Mutating a nanobody against a RelE/StbE family toxin

The target is a bacterial type II toxin-antitoxin mRNA interferase toxin of the RelE/StbE family: MKKKYIFSLTKNAEKQLADLEKDIRKRILKKLHFFQRQEDPLSSAKPLSHINAYRFRVGDYRIIVAKKDSNQLVILIVLKIGHRRDVYENFN

The starting nanobody, numbered sequentially rather than by an antibody scheme: EVQLVESGGGLVQPGRSLTLSCAASGFTIGLLKMGWYRQAPGKQRELVAAISNYGTKYADSVKGRFTISRDNAKNSIYLQMNSLRPEDTALYYCAASDYGDTPDYWGQGTQVTVSS

Here is the predicted structure of the unmutated complex.
């Protein structure tokens, strides 16, 4: 029996989505919905081990998540959404 | 496709309570900003309440009387309406947004009528 995955948008991520063009927002949200339904969503992500995060890719855009694991649920906390040129700025 | 279906409307007396439900299908509501809107005859649709991961927002006219809630397991949102007044009479719509300025998806609405 496999754990259920869900994405949870942070306030920063919701704001970043709101700042994107409509077609791009829709593509990203549809892709997050698609990843969430996969058997292992993290198999579609690149580990960013130096910051303990994972990166999903949607075209030229990147989605940075942190993993929070519990008994029956894995929460993928969406930290940042942005263009590949900009998304890694201001990581500490 | 995202589909939203409202239920729970009806005729109630002033001062009474009513709970509206909205079931969503085709998309997980946890990824969307959800809300309730209403439209009285001859008026424009207005926001009643909205909910996201960060909390809730209410129109001034309903603060303290109405409560929006979300159940991600049932992929549904609710509107608890207390202390109903005749001016709350309207067609109530469930709506979903991909975080733009206006909702992208709408239900067909459920009628709430508050009358003696």
């Amino acid at each position: 029996m496999k754990k259920k995955y869900i994405f949870s948008l942070t306030k920063n991520a919701e704001k970043q989505l709101a700042d994107l063009e409509k077609d791009i927002r829709k593509r990203i949200l549809k892709k997050l919905h698609f990843f969430q339904r996969q058997e292992d969503p993290l198999s579609s992500a690149k580990p960013l081990s130096h910051i303990n995060a994972y990166r999903f890719r949607v075209g030229d855009y990147r989605i940075i998540v942190a993993k929070k694991d519990s008994n029956q649920l894995v929460i993928l906390i969406v930290l940042k959404i942005g263009h590949r040129r900009d998304v890694y700025e201001n990581f500490n | 496709e995202v589909q939203l279906v409202e239920s729970g409307g009806g005729l109630v007396q002033p001062g009474r309570s009513l709970t509206l439900s909205c079931a969503a299908s085709g998309f997980t509501i946890g990824l969307l900003k959800m809300g309730w809107y209403r439209q009285a005859p001859g008026k424009q649709r207005e926001l009643v309440a909205a909910i996201s991961n960060y909390g809730t927002k209410y129109a001034d006219s309903v603060k303290g009387r109405f409560t929006i809630s979300r159940d991600n397991a049932k992929n549904s949102i609710y509107l608890q309406m207390n202390s109903l007044r005749p001016e709350d009479t309207a067609l109530y719509y469930c709506a979903a947004s991909d975080y733009g300025d206006t909702p992208d998806y709408w239900g067909q609405g459920t009628q709430v009528t508050v009358s003696s």

All structures and binding outcomes here are computed predictions, not measurements.

Trial 1. Q: In the starting design, T28 in CDR1 touches target H33, and Y99 in CDR3 lies against target L9, E14, L17, A18 and L29. Is T28S+Y99R something I'd regret ordering? A: Probably; predicted binding gets far worse. No reliable binding pose emerges. Losing the broadly engaged tyrosine ring is a plausible cause, but this trial cannot separate the mutations.

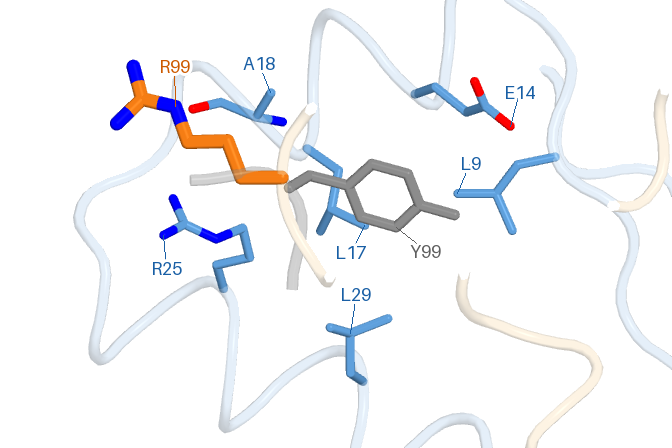
Y99R, with the old side chain gray, the new one orange, and target L9, E14, L17, A18, R25 and L29 blue. The close-ups each come from a single predicted structure, whose polar contacts are dashed; only those that persist from model to model count as bonds in the text.

Trial 2. Q: Binder F27 in CDR1 rests on target L29, K30 and H33, while G100 in CDR3 grazes target R25. Does F27Y+G100Q outperform the working design, still the starting sequence? A: No, it is predicted to underperform by a wide margin. Its placement is uncertain. Either the added hydroxyl or the replacement of a flexible glycine could disturb the fit.

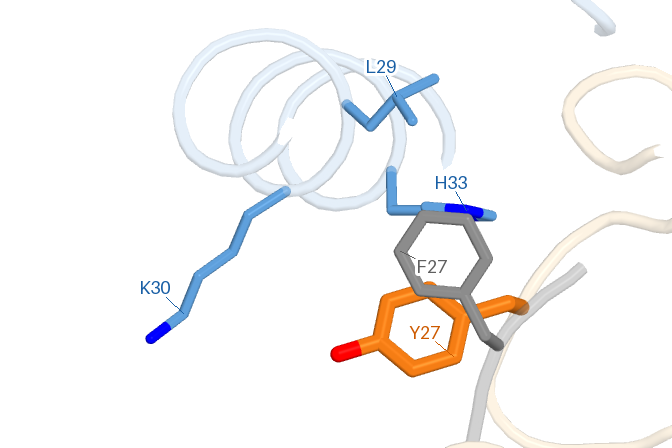
F27Y beside target L29, K30 and H33.

Trial 3. Q: Binder G26 in CDR1 brushes target H33, and S52 in CDR2 just reaches target E14. Is G26S+S52G a poorer binder than the working design? A: Yes, it is predicted to be poorer. S26 makes a backbone hydrogen bond to target H33, and binder T28, N53 and Y54 gain hydrogen bonds to target Q36, E14 and the L9 backbone, respectively. These gains do not explain the decline.

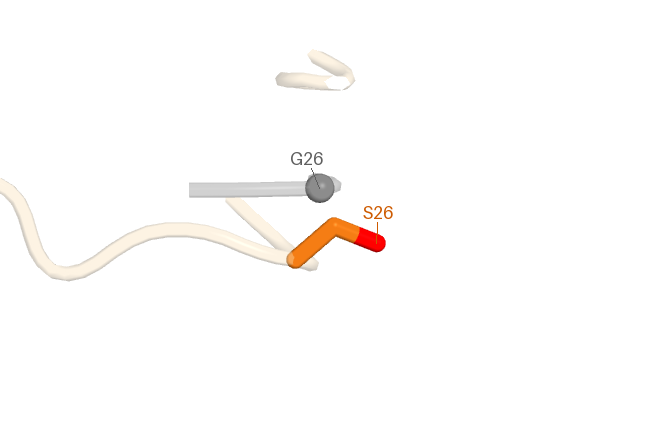
G26S, with no target residue near enough to draw.

Trial 4. Q: Binder G55 in CDR2 has no lasting contact with the target. Would I regret ordering G55S? A: No, predicted binding improves, and G55S enters the working design. The serine makes no stable contact either, but binder N53 gains a hydrogen bond to target S8. The benefit may be indirect, with serine restricting the loop's shape more than glycine does.

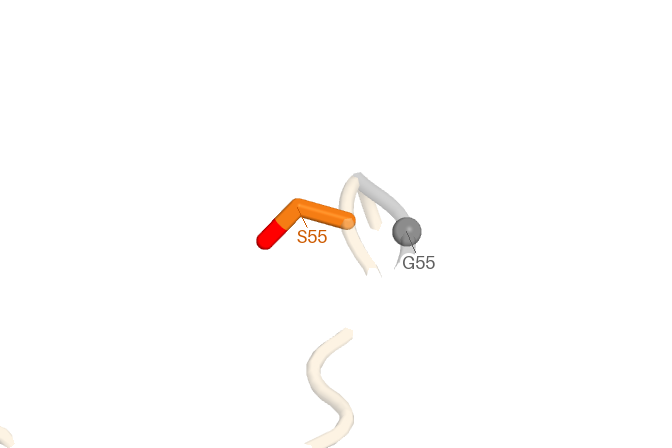
G55S, with no target residue within drawing range.

Trial 5. Q: Binder Y99 now lies against target L9, E14, L17 and A18. Does Y99R alone outperform the working design? A: No, its predicted binding is far worse, and no dependable complex forms. This mutation is therefore damaging without T28S. Arginine could in principle pair with target E14, but a flexible, charged chain probably replaces a ring poorly on this largely nonpolar patch.

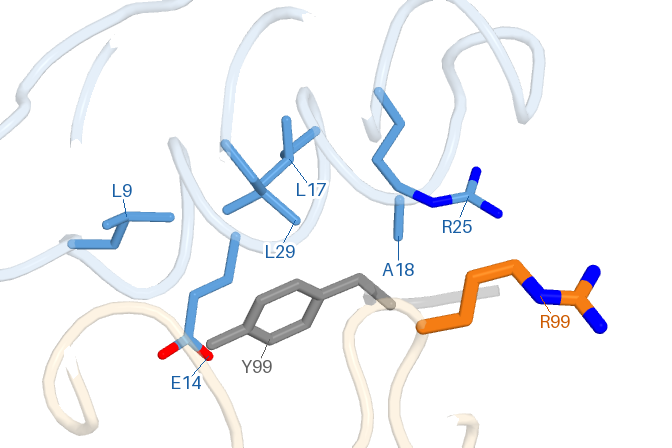
Y99R among target L9, E14, L17, A18, R25 and L29.

Trial 6. Q: Binder F27 covers target L29, K30 and H33, and Y99 covers target L9, E14, L17 and A18. Is F27N+Y99K a poorer binder than the working design? A: Yes, far poorer in the prediction. The nanobody finds no convincing position. Trading both rings for polar side chains probably sacrifices hydrophobic packing, though each mutation's share is unknown.

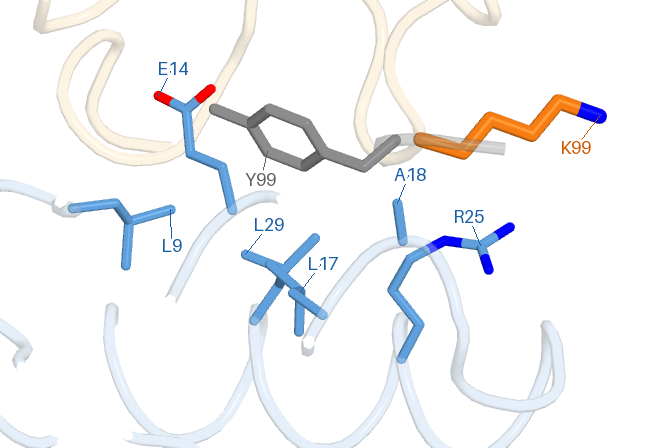
Y99K among target L9, E14, L17, A18, R25 and L29.

Trial 7. Q: Binder L31 in CDR1 sits against L32 and H33 on a target helix. Is L31I an order I'd regret? A: Probably; predicted binding gets far worse. Isoleucine touches target F7, L29 and L32. Binder T28 shifts from target H33 to Q36, and binder F27 loses target K30. Although the size is unchanged, branching closer to the backbone may alter how CDR1 sits on the helix.

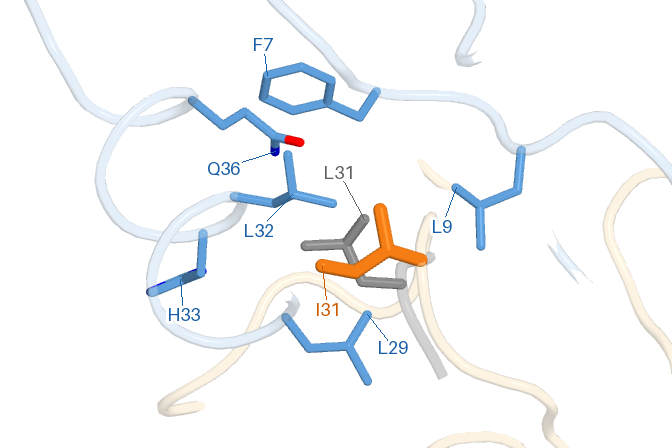
L31I with target F7, L9, L29, L32, H33 and Q36.

Trial 8. Q: Binder G30 in CDR1 makes no consistent target contact. Does G30N outperform the working design? A: Yes, it is predicted to bind better, and it is kept alongside G55S. N30 touches target I6 and hydrogen-bonds to target Q36 and the F7 backbone. Binder N72 also reaches I6, while binder N53 loses its bond to target S8. The new amide probably helps by bridging a target strand and helix.

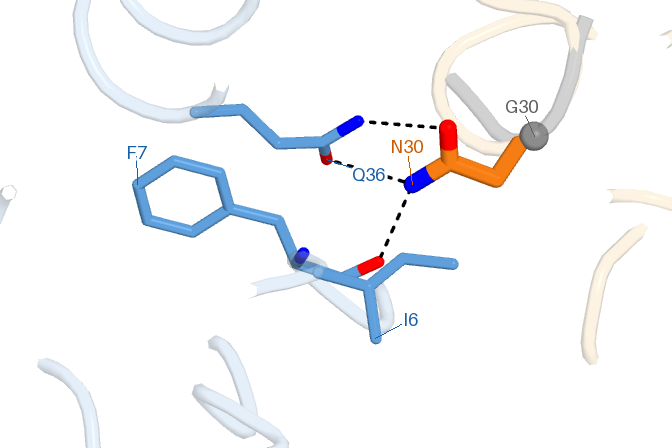
G30N beside target I6, F7 and Q36.

Trial 9. Q: Binder Y54 in CDR2 leans on target K11. Is Y54I a poorer binder than the working design? A: No, it is predicted to be about equivalent, and it is not kept. Isoleucine touches target T10, K11 and E14. The ring seems dispensable here, and wider nonpolar contact brings no evident benefit on this polar patch.

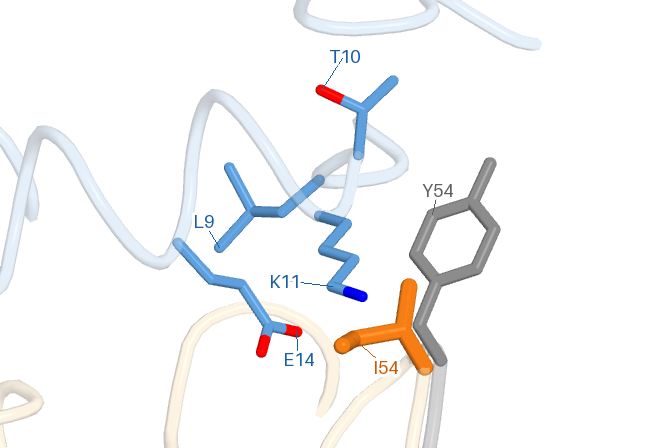
Y54I beside target L9, T10, K11 and E14.

Trial 10. Q: Binder Y54 touches target K11, while D98 in CDR3 forms a salt bridge and a backbone hydrogen bond with target R25. Would I regret ordering Y54T+D98Y? A: No, predicted binding improves, and both mutations join the working design. T54 contacts target T10, K11 and E14, with side-chain and backbone hydrogen bonds to E14. Y98 gives up the salt bridge, keeps the backbone bond and lies against target K26 and L29. Among other shifts, binder N53 regains target S8, and binder Y99 bonds to target E14 but leaves A18. The hydroxyl at 54, the ring at 98 or both may be responsible.

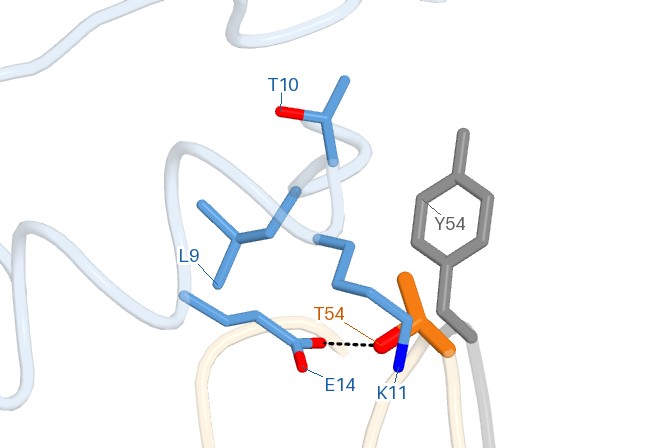
Y54T beside target L9, T10, K11 and E14.

Trial 11. Q: Binder T28 hydrogen-bonds to target H33 and Q36, and Y98 engages target R25, K26 and L29. Does T28P+Y98F outperform the working design? A: No, they are predicted to perform alike, so neither mutation is kept. P28 touches H33 without those hydrogen bonds, while F98 preserves the tyrosine's contacts. Binder N30 and L31 lose target I6 and L29, respectively. Unless opposing effects cancel, neither the T28 bonds nor the Y98 hydroxyl seems essential.

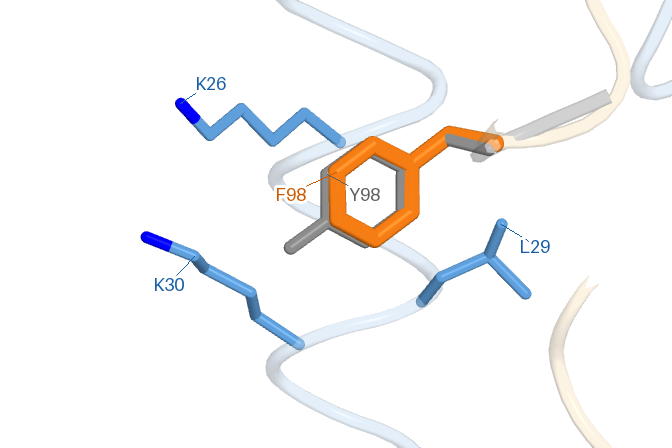
Y98F beside target K26, L29 and K30.

Trial 12. Q: Binder T54 hydrogen-bonds to target E14, and the Y98 ring covers target K26 and L29. Is T54V+Y98D a poorer binder than the working design? A: Yes, it is predicted to be poorer. Valine touches target T10, K11 and E14 but forms no hydrogen bonds. D98 makes salt bridges with target R25 and K26 but loses L29. Those charge pairs apparently cannot make up for the missing ring, the missing E14 bonds or both.

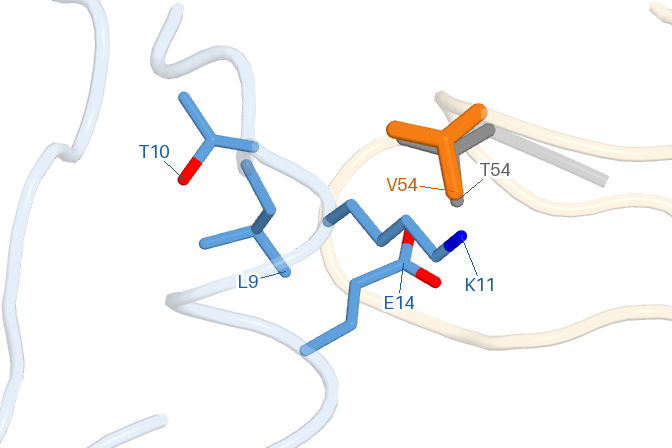
T54V beside target L9, T10, K11 and E14.

Trial 13. Q: Binder L31 nestles among target L29, L32 and H33, and G100 skims target R25. Is L31G+G100R something I'd regret ordering? A: Probably; predicted binding falls sharply, with no trustworthy pose. Glycine removes a hydrophobic side chain, and arginine adds bulk and positive charge near target R25. Either could account for the loss.

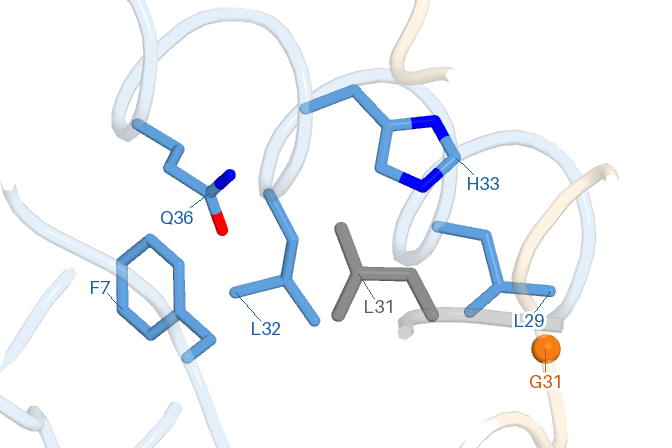
L31G with target F7, L29, L32, H33 and Q36.

Trial 14. Q: Binder L31 contacts target L29, L32 and H33, while Y99 contacts target L9, E14 and L17. Does L31D+Y99D outperform the working design? A: No, it is predicted to underperform badly. No clear binding arrangement emerges. Both mutations put short, charged side chains beside target leucines, where shedding water is probably costly.

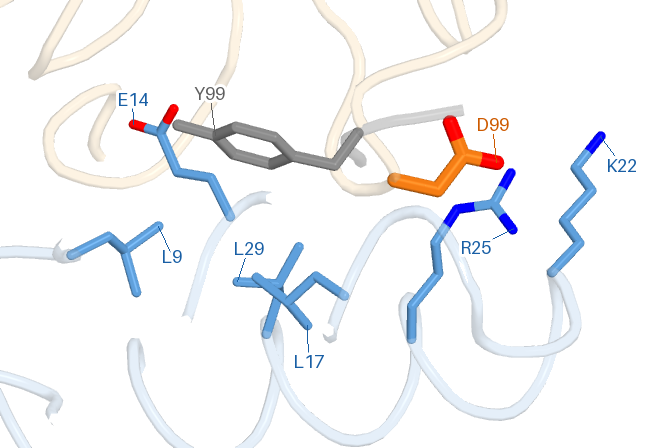
Y99D overlaid on the earlier design's pose, with target L9, E14, L17, K22, R25 and L29.

Trial 15. Q: Binder L31 again starts against target L29, L32 and H33, and Y99 against target L9, E14 and L17. Is L31H+Y99W a poorer binder than the working design? A: Yes, it is predicted to be far poorer and cannot be placed reliably. Histidine may be too polar or differently shaped, and tryptophan too large. The pairing leaves open whether tryptophan alone would be tolerated.

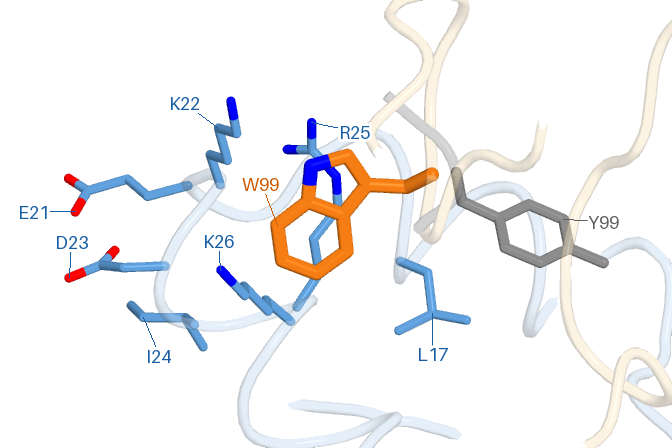
Y99W overlaid on the earlier design's pose, with target L17, E21, K22, D23, I24, R25 and K26.

Trial 16. Q: Binder Y99 rests on target L9, E14 and L17 and hydrogen-bonds to E14. Would I regret ordering Y99E? A: Probably; predicted binding is far worse, and the pose is unresolved. Glutamate may repel target E14. Since positively charged arginine also fares badly here, losing the ring's packing is the likelier shared cause.

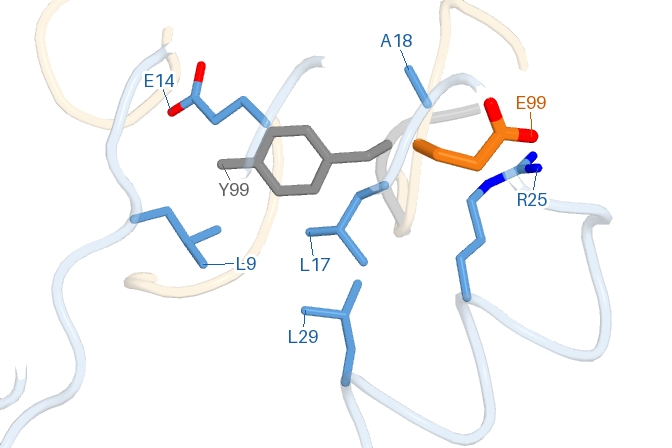
Y99E overlaid on the earlier design's pose, with target L9, E14, L17, A18, R25 and L29.

Trial 17. Q: Binder Y98 lies on target K26 and L29, with a backbone hydrogen bond to target R25. Does Y98W outperform the working design? A: No, their predicted binding is about the same, and tyrosine stays. Tryptophan retains these contacts and adds target K30. The site seems to accept different aromatic rings without rewarding extra size.

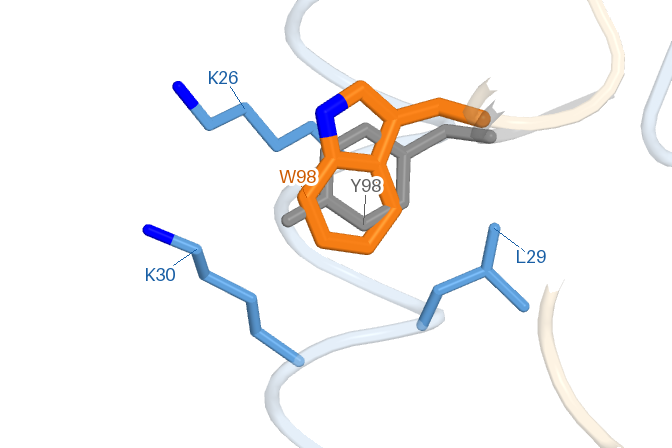
Y98W beside target K26, L29 and K30.

Trial 18. Q: Binder G26 grazes target H33, while T54 touches target T10 and K11 and bonds to E14. Is G26R+T54D a poorer binder than the working design? A: No, it is predicted to be roughly equivalent, and it is not adopted. R26 still only brushes H33. D54 keeps K11 and the backbone bond to E14, while binder Y99 loses its E14 bond and gains target L29. Threonine's side-chain bond may thus be dispensable, although compensation by R26 is not excluded.

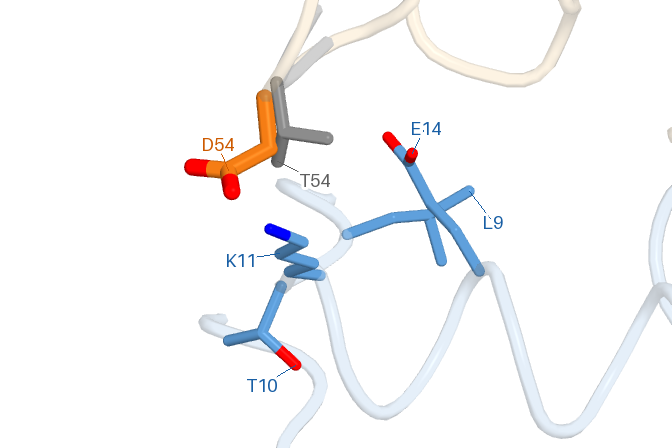
T54D beside target L9, T10, K11 and E14.

Trial 19. Q: Binder G100 has only glancing contact with target R25. Is G100N an order I'd regret? A: Not really; predicted binding is essentially unchanged, and glycine stays. N100 touches target K22 and hydrogen-bonds to R25. However, binder Y98 loses its backbone bond to R25, and binder D104 loses its salt bridge with K22. The gains and losses plausibly cancel.

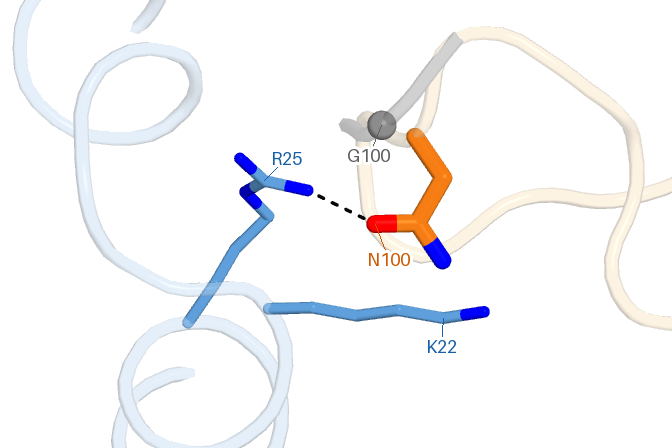
G100N beside target K22 and R25.

The best design overall carries G30N+Y54T+G55S+D98Y, has a confidently modelled interface and is predicted to bind far better than the start: EVQLVESGGGLVQPGRSLTLSCAASGFTINLLKMGWYRQAPGKQRELVAAISNTSTKYADSVKGRFTISRDNAKNSIYLQMNSLRPEDTALYYCAASYYGDTPDYWGQGTQVTVSS

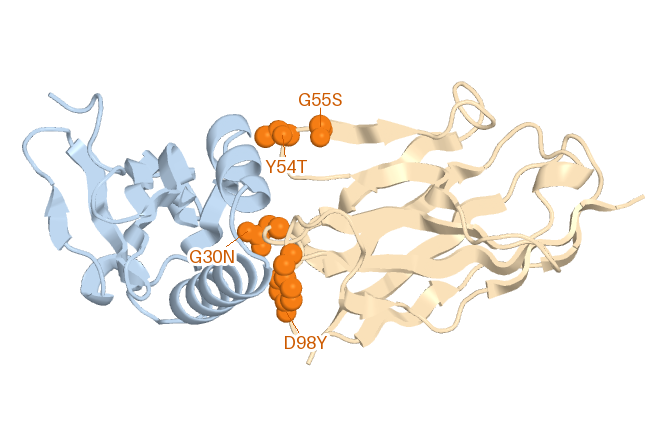
The final complex, with the target pale blue, the binder pale orange and side chains that differ from the start as orange spheres.

The predictions favor a binder that covers the target's nonpolar surface with F27 and L31 around target L29 and H33, and with Y99 against target L9, E14 and L17. Single mutations make the clearest case for leucine at 31 and tyrosine at 99; support for phenylalanine at 27 comes only from paired changes. An aromatic residue at binder position 98 appears to suit target K26 and L29, with tyrosine, phenylalanine and tryptophan faring similarly.

Around that core, the predictions favor asparagine at 30 to link target F7 and Q36, and serine at 55, possibly to shape CDR2. Binder S52, N53 and T54 hydrogen-bond to target E14, and binder D104 pairs with target K22. A small polar residue fits at 54, though its benefit is never separated from that of the ring at 98.

The changes to avoid are charge at 99, reshaping the leucine at 31, and giving up the polar residue at 54 together with the ring at 98. Extra hydrogen bonds or salt bridges do not by themselves ensure better predicted binding.